The target is an FkbM-domain methyltransferase protein from Streptomyces: MTTLPRRLHRALHSLGIDVVRHRPGGHALVRLLARYEIDLVLDVGAHRGDFAARLREAGYRGRIVSFEPLRGPRAELRHRAALDDTWSVLPYALGDRSGTATLNISGDSGPASSLRAMLPRHRAAAPRTAYTGDVIVQTRRLDELWEQVTAPGERVFVALDVQGYEAQVLDGAGQFADEICGVRIGAPLVPLFEGAELFDELLARTREGLGLTLMSMEPGFTDPRDGRLLHCGLVLLREDGPAPGEQVPAQVAAVV

The starting binder was a nanobody, numbered here sequentially rather than by an antibody scheme: QWQLVESGGGLVQAGGSLRLSCTASGFTFSRHNMGWYRQTAGNEREWVAWIGPGGRTRYADSVKGRFTISRDNAKNTVYLQMNSLKPEDTAVYYCAALEFLTSSPTRLLYWGQGTPVTVSS

This is the structural model for those sequences.
């Protein structure tokens, strides 16, 4: 692969042009998952499986359990997972109650489907995502599933993309919340779904409530009308062991 | 028919070592999490170690640094090397295979017969 000469790169940059090597998405996240020894990713709100597929493409080789309640996206998700023995697909919406709930189906093939009412700002910024119908889905608490989807001692990372139900999914972890080693969580900066927790609340919940450390922040949903950032993704991990790049002396580790 | 057969248990003095083996048949060994549990009289089985299909290992805190789990996929065998043994390690040790179903939230656990380990003072 040919790299851009340094002189040309600087000239383009002085003109406000930035040239970067294109890499498939998820590399930075996968390096964090590897560094913090994540064994299992819970992919909540998996939709058609794009996130899990990007993890695999970027080199994540641990287990994946995807949760997707909507039948159409789940069919594609299962097709993608079919040749991957360590990728399971479950038909549930996760939350703070087990049972059933009404899922609102968004336009534009469902990416903004939610258990919550969509607010006017979301519809104005992405009119094609306005709700087109609803369906009854099965809901589960994560704590009721935990022992069935994890092995003892697995280091678990939870990726949440559930369009306003992030806090409820975390509440549903119950007694197992302290076993969550990290999260990737979508955080709205402004109200987009009725009743959803915003950036400040979700950050406090994950940092103070779960004891996790913020590792990265990526811009997400942006209003195309004025460029306002409406939503971002946060990655947080538990630093209970040796810090990244710090190693316990071998003799100390061997004595334990 | 899934079958797990442990061997290598016995009597050993504190500070000593033992190596347990577990030979598996009746399933695709290379694709399963394999592990060890132990049980003392009157208590529930206690997790000791896991090794995943890719070779990643995890240990209970009580054995970390002293025990090493490994696998030989060509021989369908998982091993537990137990060093610096303590009287508290006295138990029946069970080999286990763990299967996660791909379409339901179901974890299946398959057990061997167990091999007793006694660590004397």
């Amino acid at each position: 692969m040919t790299t851009l000469p340094r002189r040309l790169h600087r000239a383009l940059h002085s003109l406000g042009i930035d040239v970067v090597r294109h890499r498939p998405g998820g590399h930075a996240l996968v390096r964090l998952l590897a560094r913090y020894e994540i064994d299992l990713v819970l992919d909540v709100g998996a939709h058609r499986g794009d996130f899990a597929a990007r993890l695999r493409e970027a080199g994540y080789r641990g287990r994946i359990v995807s949760f997707e309640p909507l039948r159409g996206p789940r069919a594609e998700l299962r097709h993608r997972a079919a040749l991957d023995d360590t990728w399971s697909v479950l038909p549930y919406a996760l939350g703070d109650r087990s049972g059933t709930a009404t899922l609102n189906i968004s336009g534009d093939s469902g990416p903004a489907s939610s258990l919550r009412a969509m607010l006017p700002r979301h519809r104005a910024a992405a009119p094609r995502t306005a709700y087109t119908g609803d369906v009854i889905v099965q809901t589960r608490r994560l704590d009721e599933l935990w022992e069935q989807v994890t092995a003892p001692g697995e280091r678990v990372f939870v990726a949440l993309d559930v369009q306003g139900y992030e806090a409820q999914v975390l509440d549903g972890a119950g007694q197992f919340a302290d076993e969550i080693c990290g999260v990737r969580i979508g955080a709205p900066l402004v109200p987009l779904f009725e009743g959803a927790e915003l950036f400040d609340e979700l950050l406090a919940r994950t940092r103070e409530g779960l004891g996790l450390t913020l590792m990265s922040m990526e811009p997400g949903f942006t209003d195309p009308r004025d460029g306002r950032l409406l939503h971002c993704g946060l990655v947080l991990l538990r630093e209970d062991g040796p810090a990244p790049g710090e190693q316990v002396p071998a003799q100390v580790a061997a004595v334990v | 028919q899934w079958q797990l057969v442990e061997s290598g248990g016995g009597l050993v003095q504190a500070g000593g070592s033992l190596r347990l083996s577990c030979t598996a048949s009746g399933f695709t060994f290379s694709r399963h999490n394999m592990g060890w549990y132990r049980q003392t009289a009157g208590n529930e089985r206690e997790w000791v170690a896991w090794i995943g299909p890719g070779g990643r290992t995890r240990y209970a805190d009580s054995v970390k640094g002293r025990f090493t789990i490994s696998r030989d996929n060509a021989k369908n065998t998982v091993y537990l090397q137990m060093n610096s043994l303590k009287p508290e390690d006295t138990a029946v040790y069970y080999c286990a295979a763990l299967e996660f179903l791909t379409s339901s939230p179901t974890r299946l656990l398959y057990w061997g017969q167990g091999t007793p380990v006694t660590v004397s003072s």

The site centred on target residues L145 to R155, where a helix runs through a loop into a strand. The binder's W47, W50, L98 and F100 gathered around that loop. On one side, CDR2 arginines paired with the target's E37 and D39; on the other, CDR3 met the target strand carrying V89 and L90. All structures and effects on binding were computed from modelled interfaces, and none was measured.

## Mutant 1: S103E/T106F

S103E/T106F ranked far worse than the starting design. In CDR3, S103 had grazed the target's R78, V89 and L90, and T106 its Q148. The mutant could not be placed reliably, and such light original contacts did not explain why.

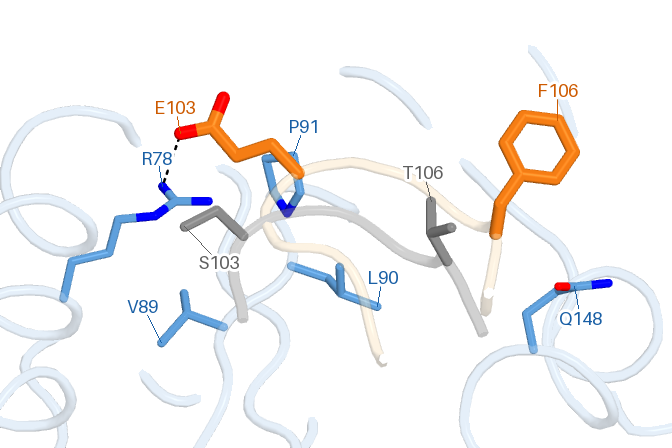
Binder S103E/T106F near target R78, V89, L90 and Q148, with old side chains gray, new ones orange and target residues blue. These views use one predicted model apiece and draw its polar contacts as dashes; the text follows the consensus of the predictions, so the two can differ.

## Mutant 2: R56T/T106L

R56T/T106L was predicted to diminish binding sharply. R56 in CDR2 had formed a salt bridge with the target's D39, which a short, neutral threonine cannot do. Yet binder T106, beside target Q148, had been replaced again, and without a dependable model of the complex either substitution could have been responsible.

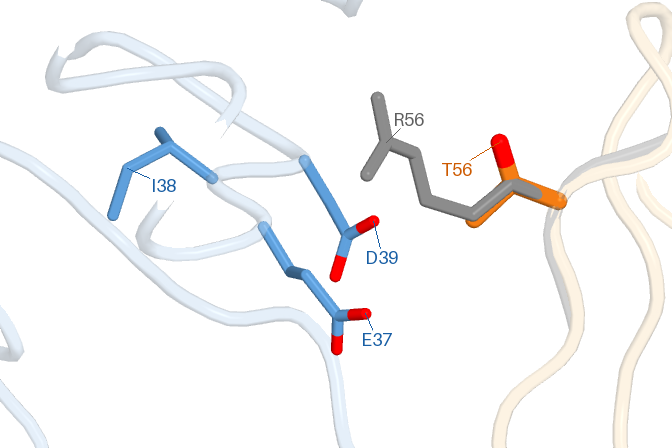
Binder R56T laid onto the earlier design's pose, beside target E37, I38 and D39.

## Mutant 3: R56V/P105G

The pair R56V/P105G ranked worse. Valine removed the charge facing target D39, while glycine removed the CDR3 proline ring that had rested against the target's L90, Y92 and L145. No convincing pose emerged to show which loss mattered more.

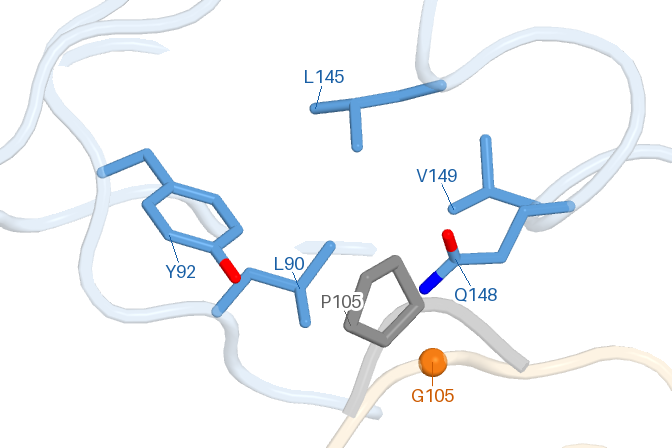
Binder P105G with target L90, Y92 and L145.

## Mutant 4: P105G

On its own, P105G also ranked worse than the start, and its placement was again uncertain. Losing the proline was therefore enough to do harm. Glycine offers no side chain to the target's hydrophobic L90, Y92 and L145, and it probably loosened CDR3 as well.

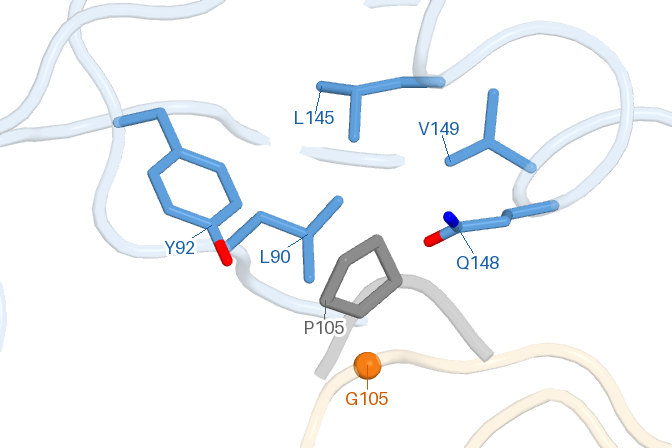
Binder P105G among target L90, Y92, L145, Q148 and V149.

## Mutant 5: S104F/R107N

Predicted binding fell steeply with S104F/R107N. In CDR3, S104 had only brushed target L90, but R107 had lain against target Q148 and hydrogen-bonded to it and to the backbone of E147 and T150. Asparagine was probably too short to span that helix end, though with no trustworthy pose the bulky phenylalanine remained a suspect too.

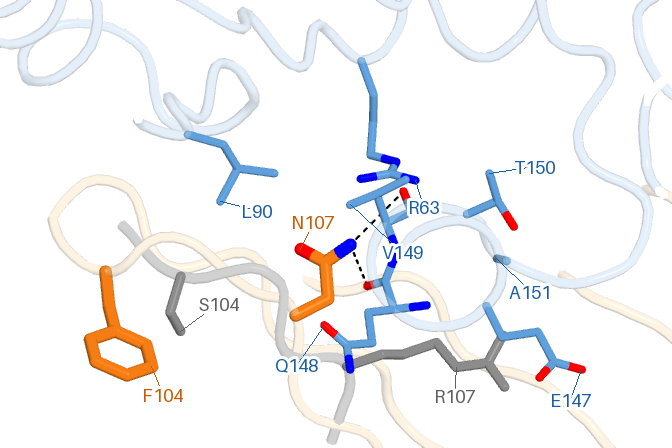
Binder S104F/R107N near target L90, E147, Q148 and T150.

## Mutant 6: N33D/F100L

N33D/F100L ranked far worse and gave no well-defined complex. F100 in CDR3 had packed against the target's R63, V149, T150 and A151, while N33 in CDR1 had skimmed its R63, A151 and E154. Leucine may have underfilled the space left by the ring, or aspartate may have been repelled by target E154.

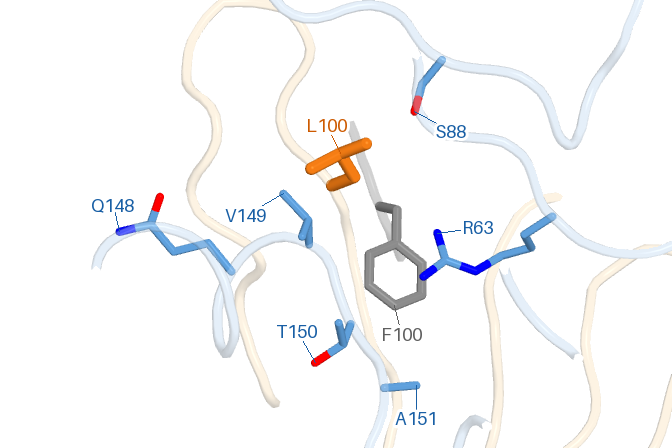
Binder F100L with target R63, V149, T150 and A151.

## Mutant 7: S104R/P105A

S104R/P105A was predicted to diminish binding. Both new residues hydrogen-bonded through their backbone to target Q148, and binder R107 gained packing against target E147. However, alanine kept only L90 of the proline's hydrophobic partners, and binder T102 lost its backbone hydrogen bond with target V89. The loop seemed to have made a poor trade of strand contacts for helix contacts.

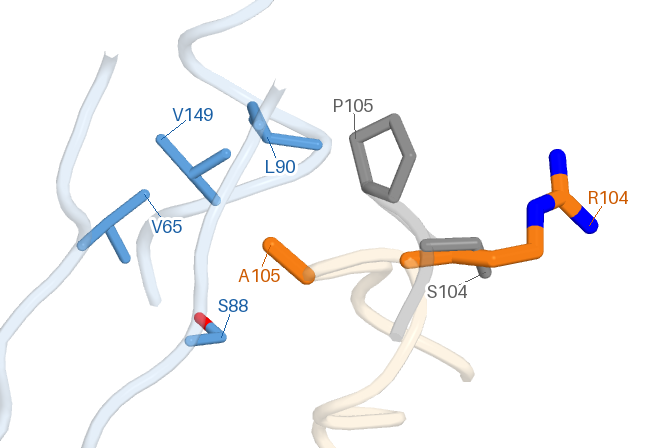
Binder S104R/P105A near target V65, S88, L90 and V149, with the old binder laid onto the new pose.

## Mutant 8: F100D/T102I

With F100D/T102I the design ranked far worse, leaving the start as the best design so far. Aspartate put a charge where the binder's phenyl ring had covered target V149 and A151, a plausible penalty. Isoleucine might also have disturbed the backbone pairing of binder T102 with target V89, but the model was too uncertain to tell.

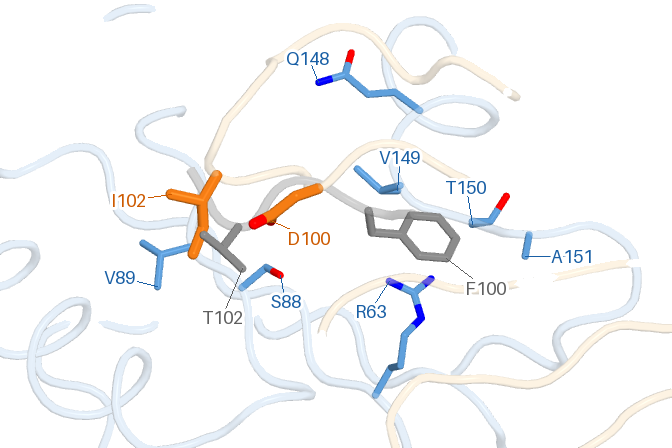
Binder F100D/T102I with target R63, S88, V89, V149 and A151.

## Mutant 9: S104T/R107K

S104T/R107K ranked better and became the best design so far. Like the serine, binder T104 just reached target L90. K107 preserved the positive charge, the packing against target Q148 and the hydrogen bonds to the backbone of target E147 and T150, although the backbone-to-backbone bond with Q148 went. A long cationic side chain suits the exposed carbonyls at a helix end, but these similar contacts did not explain the gain.

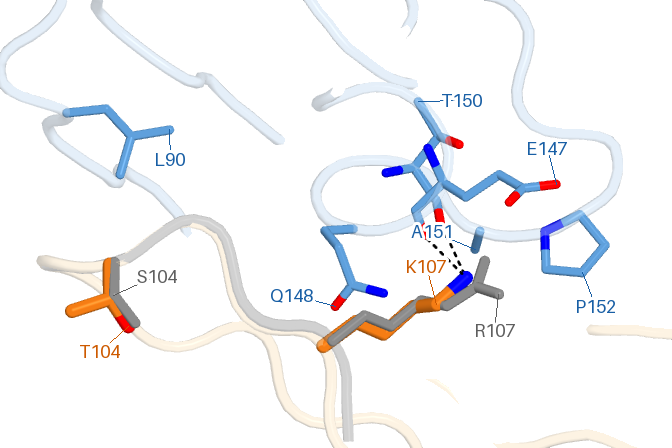
Binder S104T/R107K beside target L90, E147, Q148 and T150.

## Mutant 10: N33Y

The single substitution N33Y was predicted to boost binding and was carried forward. Where asparagine had scarcely reached the target's R63 and E154, tyrosine packed against both and against A151, and hydrogen-bonded to E154. It apparently filled a gap with a ring and a polar tip, outweighing the lost packing between binder R56 and target E37.

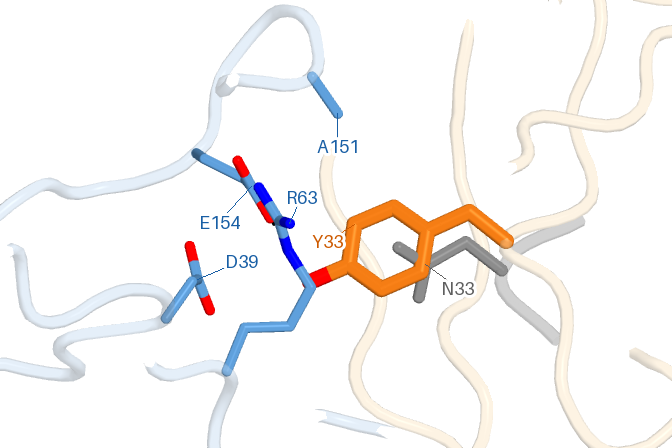
Binder N33Y with target D39, R63, A151 and E154.

## Mutant 11: T102A/K107R

T102A/K107R ranked far worse than the best design so far. The restored arginine made much the same contacts as lysine. Binder A102, however, lost the backbone hydrogen bond to target V89, and P105 came away from target Y92 and L145. Threonine's branched side chain may have held the backbone in an extended shape suited to pairing, though its effect was not isolated.

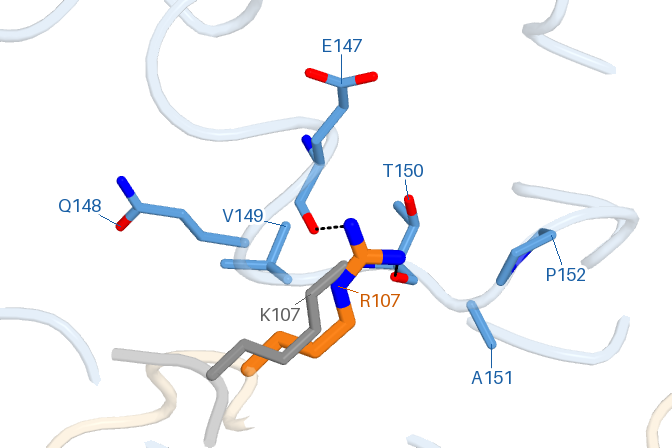
Binder K107R along target residues E147 to P152.

## Mutant 12: P105F

P105F was predicted to diminish binding. Phenylalanine lay against target L90 and P91, leaving Y92 and L145, and the binder shifted. Its R56 regained packing against target E37, but backbone hydrogen bonds from T102 to target V89 and from K107 to target Q148 disappeared. A larger hydrophobic group seemed unable to stand in for proline's shape.

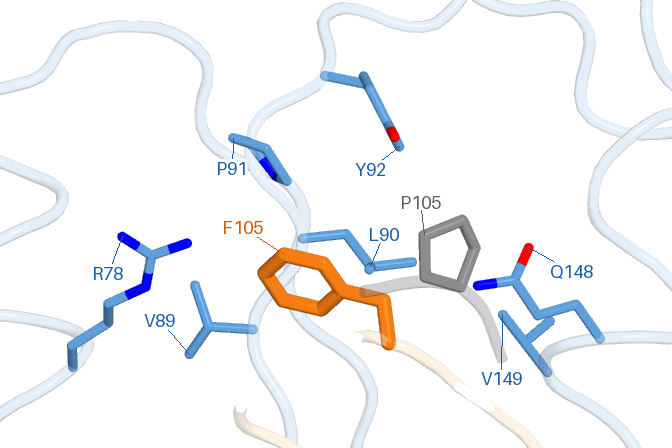
Binder P105F near target V89, L90, P91, Y92 and Q148.

## Mutant 13: Y33K/W50M

Y33K/W50M ranked far worse. Binder K33 formed a salt bridge with target E154, but gave up the tyrosine's packing and brought a positive charge close to target R63. In CDR2, M50 kept target P152 but lost A151, and CDR3 contacts with target V89 and Y92 went too. The new ion pair was probably poor compensation for two aromatic rings.

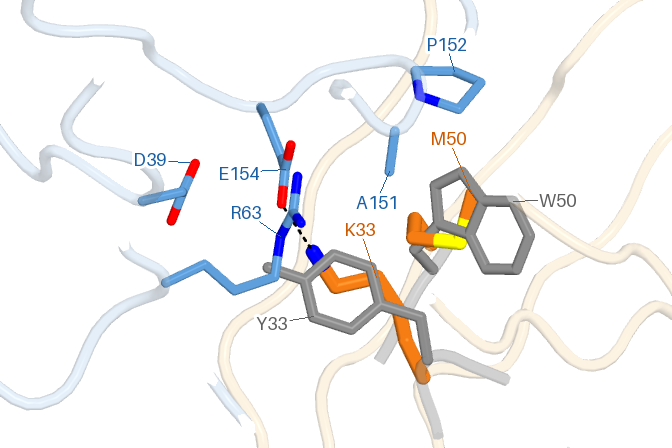
Binder Y33K/W50M with target R63, A151, P152 and E154.

## Mutant 14: R31G/S103E

R31G/S103E was predicted to boost binding, and both substitutions were kept. Glycine surrendered CDR1's salt bridge and packing with target D85, while E103 turned a glancing contact with target R78 into packing and a salt bridge. Binder K107 also gained a backbone-to-backbone bond with target Q148.

The new charge pair was an attractive explanation, though R31G may have contributed. S103E had fared badly in mutant 1, which suggested that T106F or the earlier sequence background had been the trouble there.

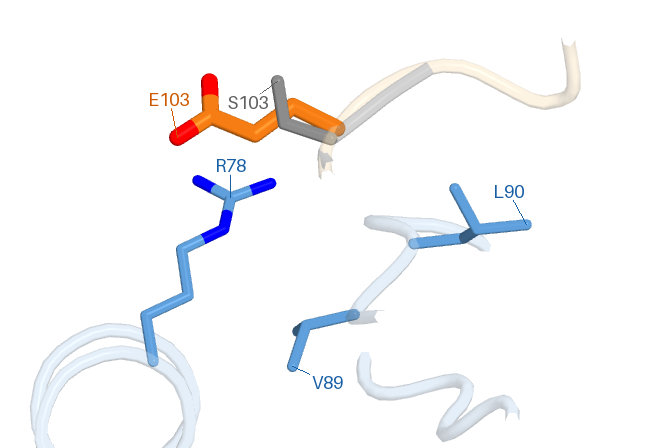
Binder S103E beside target R78, V89 and L90.

## Mutant 15: T102L/P105M

A large drop in predicted binding followed T102L/P105M. Leucine packed against target S88 and L90 but lacked the backbone bond to V89, and methionine met target L90 and Q148 while missing Y92 and L145. Further off, binder W50 lost contacts with target D39, A151 and P152, suggesting that reshaping CDR3 had unsettled the wider interface.

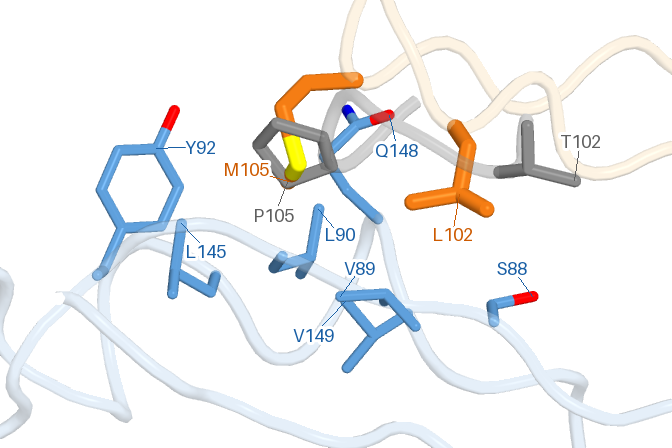
Binder T102L/P105M with target S88, V89, L90, Y92, L145 and Q148.

## Mutant 16: G52F

G52F ranked better and became the best design so far. This CDR2 glycine had made no consistent contact, whereas phenylalanine packed against target D39, and binder Y33 gained a hydrogen bond to target R63. Binder W50 lost packing with target D39 and E154, as did binder P53 with target T86. On balance, the ring probably filled the space beside D39 more effectively.

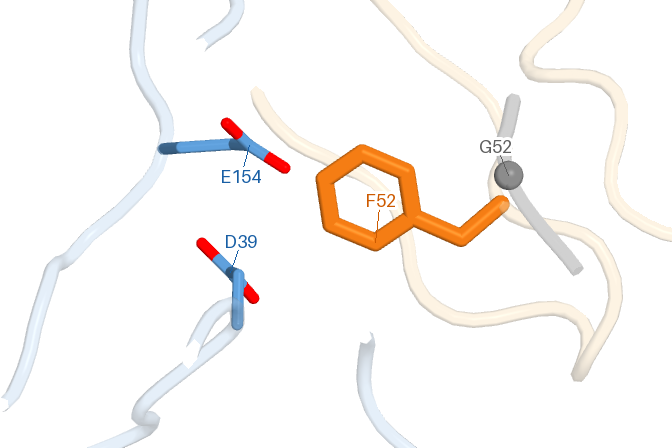
Binder G52F next to target D39 and E154.

## Mutant 17: P105W

P105W was predicted to diminish binding greatly. Tryptophan retained target L90 and made a backbone hydrogen bond to Q148, but lost Y92 and L145. Although binder T102 now leaned on target S88, L101 lost its hydrogen bond to that residue, and F100 parted from target V149 and A151. With smaller and larger replacements both ranking worse, proline's compact ring and constrained backbone were likely what mattered.

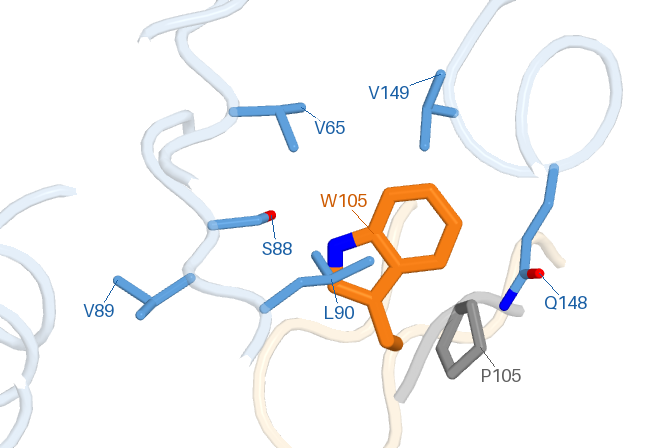
Binder P105W near target S88, L90, Q148 and V149, with the old binder laid onto the new pose.

## The final design

The best design overall was mutant 16, which carried R31G/N33Y/G52F/S103E/S104T/R107K. It ranked far better than the start, and its interface was modelled with confidence.

Its sequence was: QWQLVESGGGLVQAGGSLRLSCTASGFTFSGHYMGWYRQTAGNEREWVAWIFPGGRTRYADSVKGRFTISRDNAKNTVYLQMNSLKPEDTAVYYCAALEFLTETPTKLLYWGQGTPVTVSS

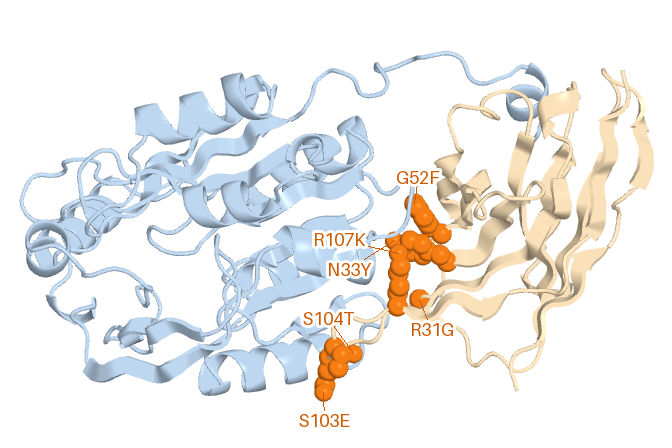
The whole final complex, with the target pale blue, the binder pale orange and side chains that differ from the start as orange spheres.

## What this target wants from a binder

The predictions favored aromatic and hydrophobic cover over target V149 to G153, supplied by the binder's W47, W50, L98 and F100. The clearest gains, each from a single substitution, added rings nearby: Y33 against target R63, A151 and E154, and F52 against target D39.

Around that core, the favored design matched charge and polarity. Binder R56 and R58 faced the acidic patch of target E37 and D39, E103 paired with target R78, and K107 reached the target backbone at E147 and T150. The salt bridge from binder R31 to target D85 was dispensable, at least alongside S103E, and binder S30 hydrogen-bonded to D85 in the final model.

In CDR3, the predictions favored keeping T102, paired through its backbone with target V89, and P105, seated against target L90, Y92 and L145. Replacing that proline was the clearest thing to avoid. Mutants that removed the binder's rings at 33, 50 or 100, neutralized 56 or 107, or replaced T102 or T106 also ranked worse, although those substitutions were only tested in pairs.